# Fitting a nanobody to a helical patch on DNA polymerase III subunit epsilon

A protein surface that mixes leucines with charged and polar side chains poses a chemical problem: a binder has to cover the hydrocarbon without stranding polar groups away from water. The largely helical site studied here, on DNA polymerase III subunit epsilon, was such a surface. All structures and effects below came from computation, and none from experiment.

Target sequence: MDPELLSLLVTRTMPFGKYQGRLIADLPGPYLAWFARKGFPPGELGRLLALMLELDHNGLSSLLTPLRQSAGKPSDKSQGKPAGKSAGKSVGKP

Starting nanobody (VHH): DVQLVESGGGLVQPGGSLRLSCAASESISSRGLMAWYRQGPGEQRELVAVILSGGYILYADSVKGRFTISRDNAKNMVYLLMSNLRPEDTAVYYCNRGKNAPWGQGTQVTVSS

Backbone model:
Amino acid sequence: MDPELLSLLVTRTMPFGKYQGRLIADLPGPYLAWFARKGFPPGELGRLLALMLELDHNGLSSLLTPLRQSAGKPSDKSQGKPAGKSAGKSVGKP
Amino acid sequence: DVQLVESGGGLVQPGGSLRLSCAASESISSRGLMAWYRQGPGEQRELVAVILSGGYILYADSVKGRFTISRDNAKNMVYLLMSNLRPEDTAVYYCNRGKNAPWGQGTQVTVSS
Repeated sequence: MDPELLSLLVTRTMPFGKYQGRLIADLPGPYLAWFARKGFPPGELGRLLALMLELDHNGLSSLLTPLRQSAGKPSDKSQGKPAGKSAGKSVGKP
Repeated sequence: DVQLVESGGGLVQPGGSLRLSCAASESISSRGLMAWYRQGPGEQRELVAVILSGGYILYADSVKGRFTISRDNAKNMVYLLMSNLRPEDTAVYYCNRGKNAPWGQGTQVTVSS
């Protein structure tokens, strides 16, 4: 029972992998789906990834905007693509 | 296949209240995502409120503080309590299990000036 789990989506970052350092709420849907196929990590991270996948799969990510404001994150949509790292590099898998 | 049936719509004055109901036509797991959407005249369908599978609830900013979504798992029912209704809330309201699920016929809510 963790009533704050939603706010963690916009405050916690991915601790490893292709998108290390990116907010959980900003992870791409295909990356999240990969975890569903291979198994989510144990503990809080796995719960956050699963919750974020549910939001993304159902097109609900925009509902996190108020939580981003409460967490002090600007609503700047130019947070753009990560540093030129492209998911389109032909071998870029999580 | 599971169908969802919306009911409880009607004509109401500004400032009034209505409670919408969403019932499954067959036995379903009531622990999955359930959402209310609405579509006003000439507008695209928009999300209003959602209960996520973990029980977390989210609202569109336009209805936050005025609408309440709830679920009765024993009855396989989801409700939308609408308070302080405004003319711009006039729409057909739909409940749905997720973005790729079939849509029902909806229930009309009309808030007359």

Residues are numbered sequentially along each chain, not by an antibody scheme. Every mutation was in the binder, and each mutant was compared with the parent sequence, meaning the best design up to that point.

## CDR2 and the helices facing it

The first mutant combined Ser53Lys and Gly54Phe. Ser53 had hydrogen-bonded to the target's Glu54, which Gly54 only grazed. Predicted affinity improved, and both mutations were carried forward. Lys53 kept a backbone hydrogen bond to Glu54 and lay against it and Ala50, while Phe54 covered the target's Arg47 and Ala50. The added buried surface probably helped, although the credit could not be divided.

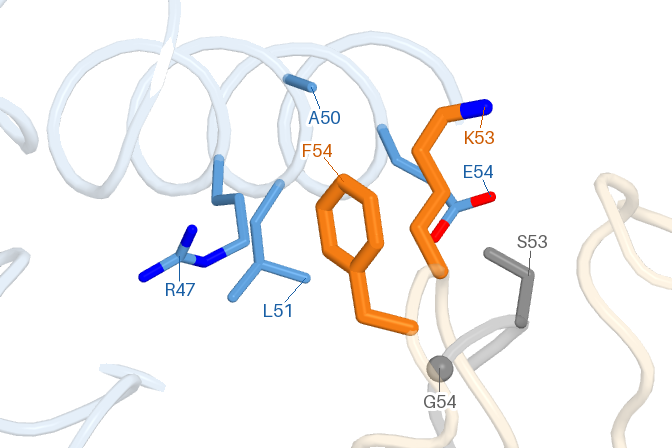
Ser53Lys and Gly54Phe beside target Arg47, Ala50, Leu51 and Glu54, with old side chains gray, new ones orange and target residues blue. In every panel, a dashed line is a polar contact in that particular model; the text counts only contacts that most of the models share.

Tyr56Arg replaced a tyrosine that hydrogen-bonded to the backbone of the target's Asp2 and touched Asp2, Pro3, Leu5 and Leu6. This mutant was predicted to bind far more loosely, and no reliable pose emerged. A charged group probably suited the leucines poorly, despite the nearby aspartate.

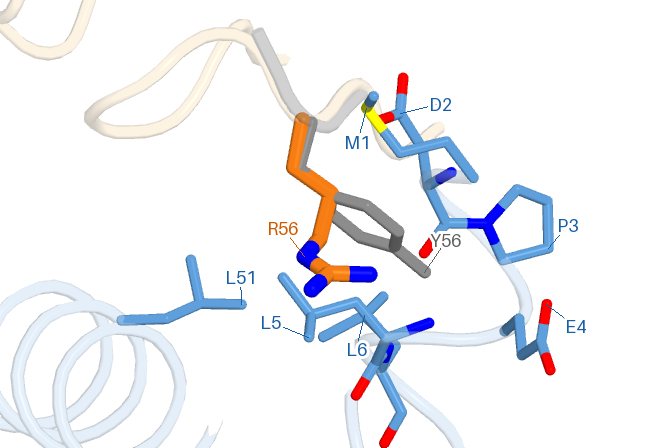
Tyr56Arg overlaid on the parent's pose, near target Asp2, Pro3, Leu5 and Leu6.

Lys53Arg exchanged the positive side chain lying against the target's Ala50 and Glu54. Computed affinity hardly moved, so lysine stayed. Arginine preserved those contacts and the backbone hydrogen bond and also reached Leu51, suggesting that either long, basic residue could serve.

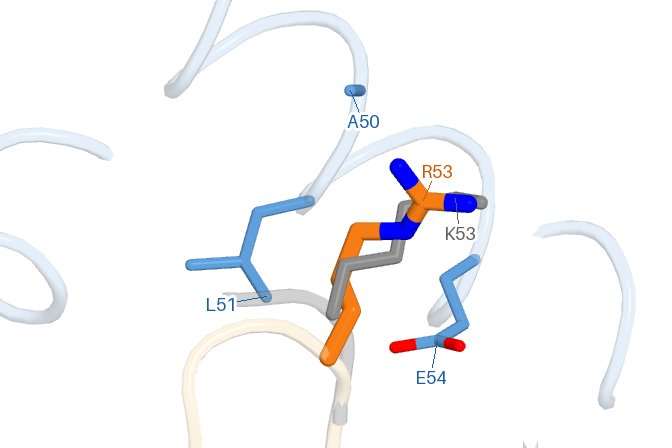
Lys53Arg beside target Ala50, Leu51 and Glu54.

Tyr56Val returned to the tyrosine resting on the target's Asp2, Pro3, Leu5 and Leu6. The prediction was an improvement, and Val56 joined the parent sequence. Valine gave up the hydrogen bond to Asp2 and sat against Leu6 and Leu51. Compact hydrocarbon apparently suited this patch better than either the large ring or a charge.

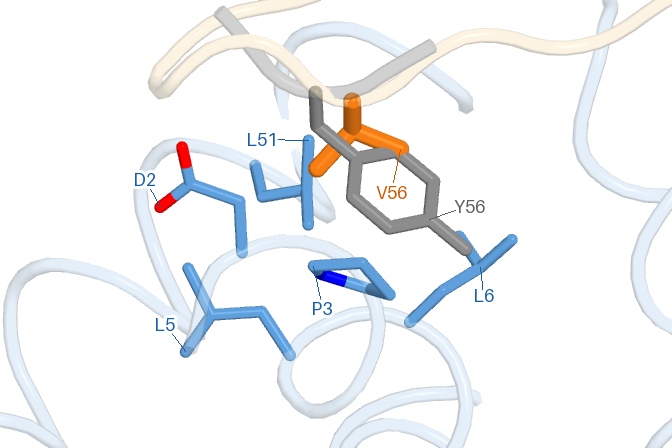
Tyr56Val among target Asp2, Pro3, Leu5, Leu6 and Leu51.

Leu52Met altered a residue nestled against the target's Leu51, Glu54 and Leu55. Modelled binding became looser. Methionine reached Leu6 but left Glu54. Elsewhere, binder Leu33 gained target Leu60 and binder Lys99 gained Gly59, while Lys53 lost Ala50 and Phe54 lost Leu5. The unbranched chain may have shifted the way the loop sat.

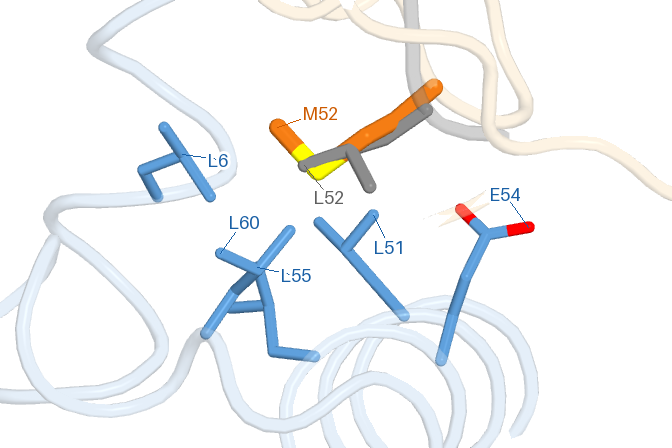
Leu52Met with target Leu6, Leu51, Glu54 and Leu55.

Lys53Tyr and Phe54Trp came together. Lys53 had touched the target's Ala50 and Glu54, and Phe54 now lay across Leu5, Arg47 and Ala50. Under these mutations, expected affinity fell sharply, and the binder could not be placed with confidence. Adjacent bulky rings may have crowded the helix, but neither could be blamed separately.

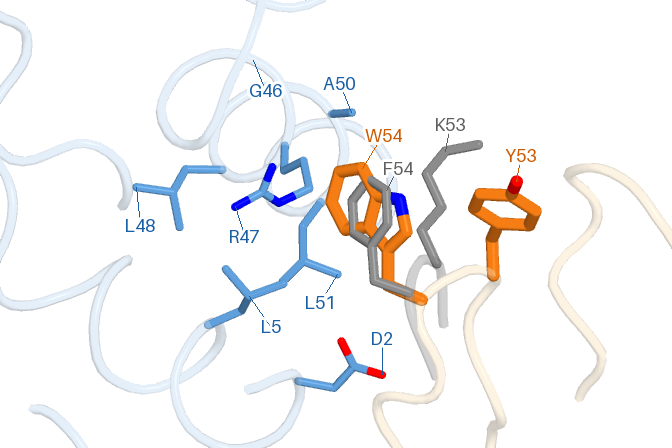
Lys53Tyr and Phe54Trp overlaid on the parent's pose, near target Leu5, Arg47, Ala50 and Leu51.

Leu58Val shortened a side chain that touched the target's Leu6 and Leu63. Predicted affinity rose, and the mutation was kept. Val58 retained only Leu63, so the contacts did not explain the gain. Valine's preference for extended backbone conformations may have contributed.

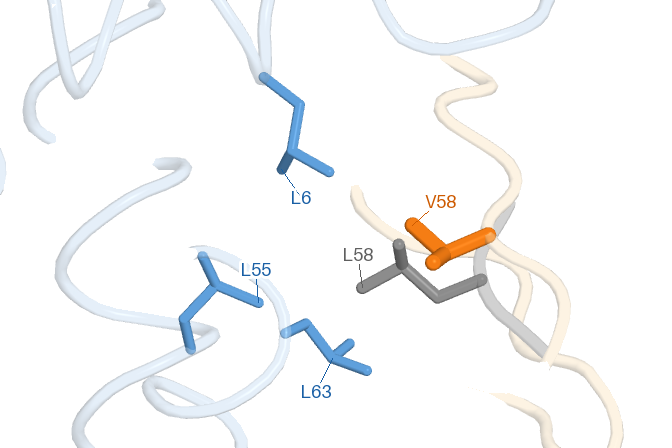
Leu58Val near target Leu6, Leu55 and Leu63.

Phe54Trp was then paired with Ile57Lys. Phe54 had covered the target's Leu5, Arg47 and Ala50, whereas Ile57 only brushed Met1. Much looser binding was predicted, with no dependable pose. Tryptophan was common to both poorly placed double mutants, which cast suspicion on its size, though it was never tested alone.

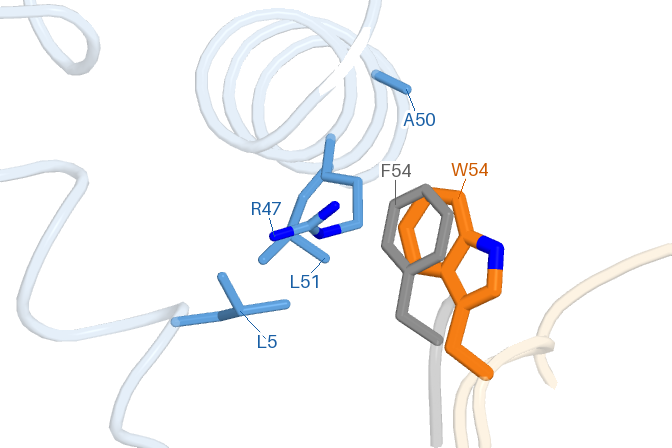
Phe54Trp overlaid on the parent's pose, near target Leu5, Arg47, Ala50 and Leu51.

## The loops around the target's Glu54

Leu33Ala in CDR1 accompanied Gly55Pro in CDR2. Leu33 had rested on the target's Glu54 and Asn58, and Gly55 had made marginal contact with Met1. Computed affinity dropped steeply, and the binding geometry became uncertain. Alanine could have left a gap, proline could have distorted the turn, or both.

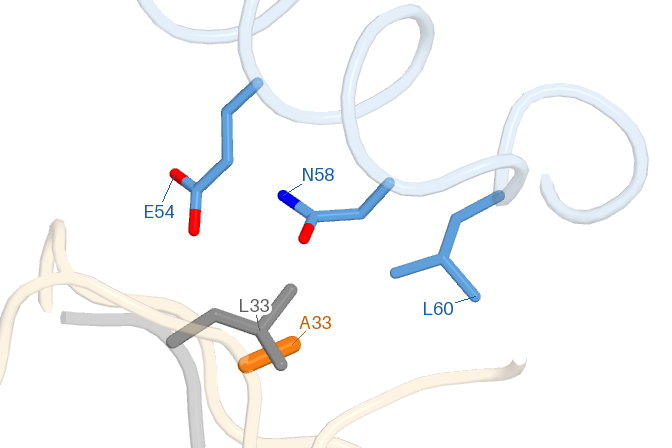
Leu33Ala near target Glu54, Asn58 and Leu60.

Leu52Phe put a ring in place of the leucine touching the target's Leu51, Glu54 and Leu55. The prediction was a large decline. Yet phenylalanine kept those neighbors and added Leu60 and Leu63, while binder Leu33 gained a backbone hydrogen bond to Glu54. Lys53 again lost Ala50, hinting that the ring displaced the loop. More contacts did not mean a better fit.

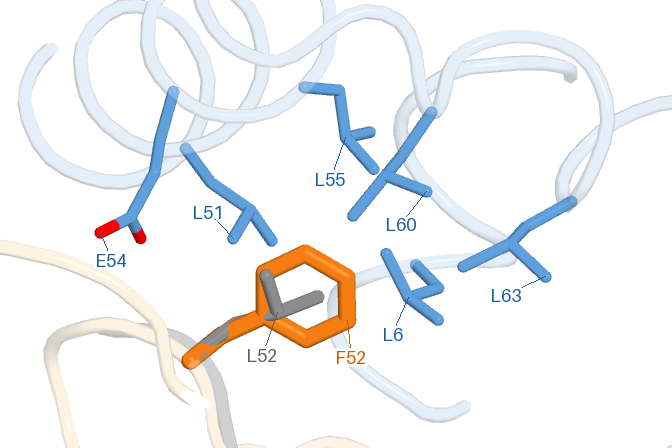
Leu52Phe among target Leu51, Glu54, Leu55, Leu60 and Leu63.

Phe54His changed the ring lying over the target's Leu5, Arg47 and Ala50. This mutant was expected to bind far more weakly and lacked a trustworthy pose. A smaller, more polar ring was probably a poor cover for Leu5, Ala50 and the hydrocarbon stem of Arg47.

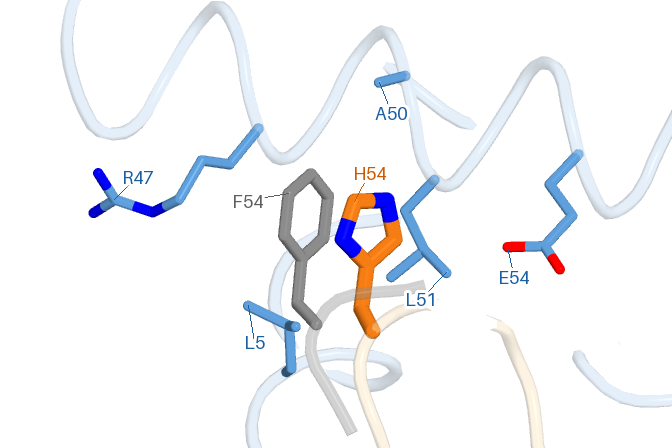
Phe54His near target Leu5, Arg47 and Ala50.

Phe54Asn offered an amide to those same target residues. Modelled affinity moved far downward, again without a settled pose. Together with histidine, this suggested that nonpolar surface was what phenylalanine contributed.

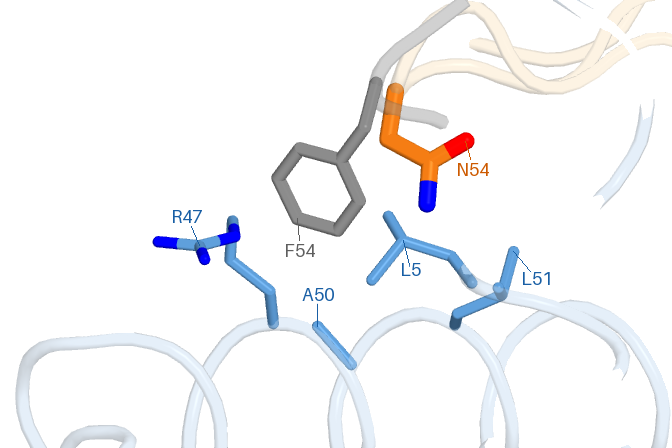
Phe54Asn overlaid on the parent's pose, near target Leu5, Arg47 and Ala50.

Leu52Asn substituted a side chain of similar shape for the leucine against the target's Leu51, Glu54 and Leu55. Predicted affinity declined greatly, and no convincing complex was found. An amide buried among leucines would probably lose its water without gaining partners.

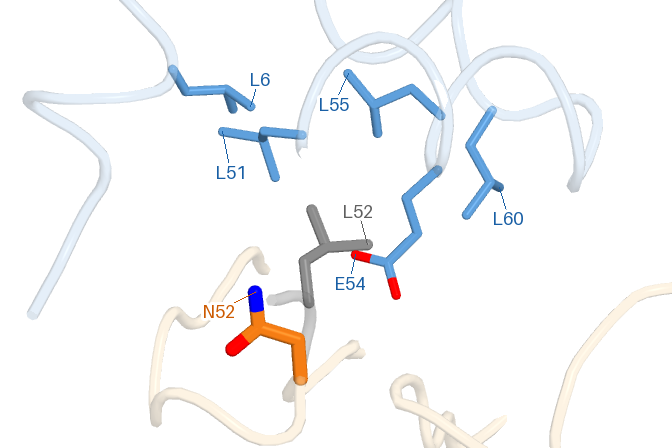
Leu52Asn overlaid on the parent's pose, near target Leu51, Glu54 and Leu55.

Leu52Met recurred, now in the parent containing Val58, where Leu52 still touched the target's Leu51, Glu54 and Leu55. Binding was again predicted to loosen. Methionine kept these contacts and added Leu6, and binder Leu33 gained Leu60 and a backbone hydrogen bond to Glu54. Lys53 once more lost Ala50, consistent with a loop seated best by leucine.

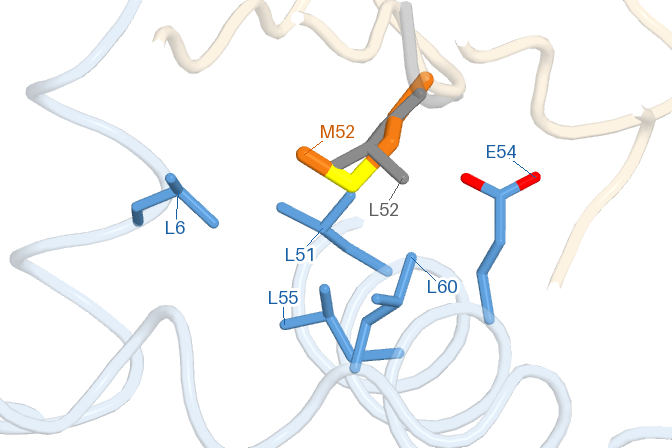
Leu52Met with target Leu6, Leu51, Glu54, Leu55 and Leu60.

Leu52His changed the same leucine together with Gly98Gln in CDR3, where glycine had scarcely reached the target's Asn58. Expected affinity fell a long way, leaving the pose unresolved. Polarity at position 52 was a plausible cause, given the asparagine result, but Gln98 might also have interfered.

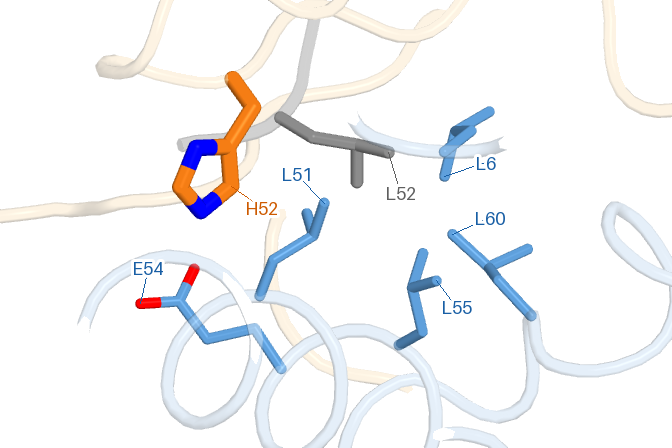
Leu52His near target Leu51, Glu54 and Leu55.

Arg31His and Gly32Ser changed CDR1 residues that had no steady contact with the target. Computed affinity improved, and both entered the parent sequence. His31 still made no lasting contact, but Ser32 hydrogen-bonded to the target's Glu54. A hydroxyl is a good partner for a carboxylate, making this the likelier source of the gain, though the mutations were not separated.

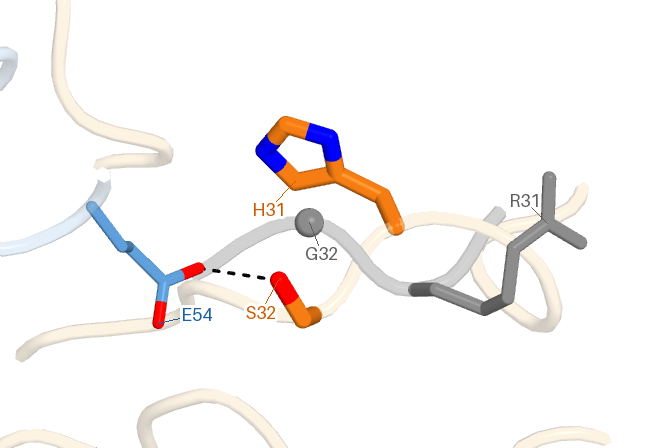
Arg31His and Gly32Ser with target Glu54.

Lys53Ser and Phe54Gln replaced the lysine on the target's Ala50 and Glu54 and the phenylalanine on Leu5, Arg47 and Ala50. The mutant was predicted to bind much more loosely. Ser53 hydrogen-bonded to Glu54, Gln54 hydrogen-bonded to the backbone of Arg47, and binder Val58 gained Leu6. These additions apparently could not repay the nonpolar packing lost across the two positions.

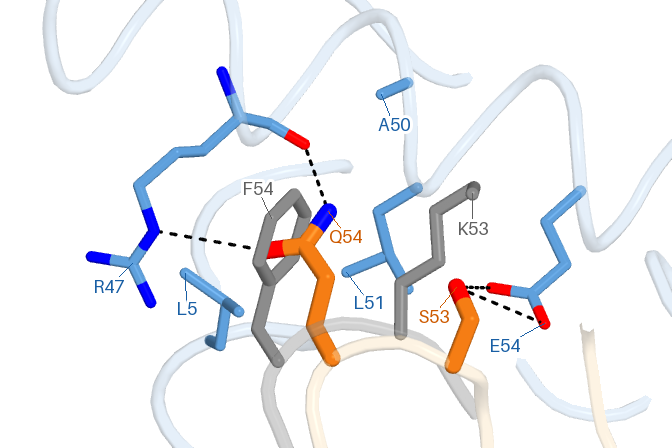
Lys53Ser and Phe54Gln near target Leu5, Arg47, Ala50 and Glu54.

## The whole interface

The best design carried Arg31His, Gly32Ser, Ser53Lys, Gly54Phe, Tyr56Val and Leu58Val. It was predicted to bind far better than the starting nanobody, with a confidently modelled interface.

Final sequence: DVQLVESGGGLVQPGGSLRLSCAASESISSHSLMAWYRQGPGEQRELVAVILKFGVIVYADSVKGRFTISRDNAKNMVYLLMSNLRPEDTAVYYCNRGKNAPWGQGTQVTVSS

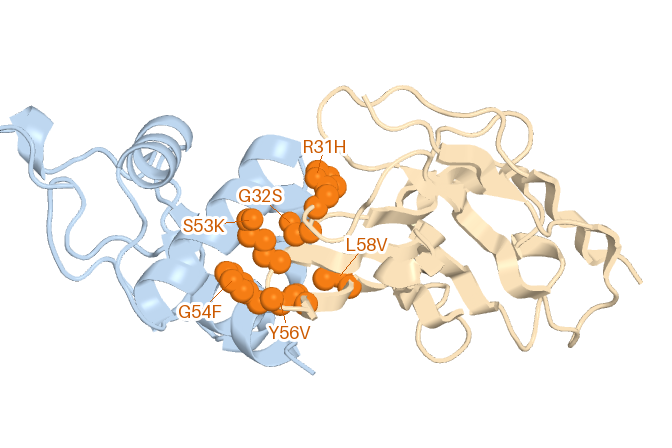
The final complex, with the target pale blue, the binder pale orange and side chains that differ from the start as orange spheres.

The predictions favored a closely fitted, nonpolar CDR2. Leucine at binder position 52, against the target's Leu51, Glu54 and Leu55, outperformed every replacement tried. Phenylalanine suited position 54, over Leu5, Arg47 and Ala50. Valine was preferred at 56, against Leu5 and Leu6, and at 58, where it shared Leu63 with the binder's framework residue Leu47.

Around the target's Glu54, the models favored a hydrogen-bonding serine at 32 and lysine or arginine at 53. Binder Leu33 lay against Glu54 and Asn58, and Lys99 made a backbone hydrogen bond to Asn58, though neither was varied alone.

The predictions argued against polar side chains at 52 and 54, methionine or phenylalanine at 52, arginine at 56 and, less certainly, tryptophan at 54. Throughout, they favored side chains that matched the local shape and polarity over those that simply added contacts.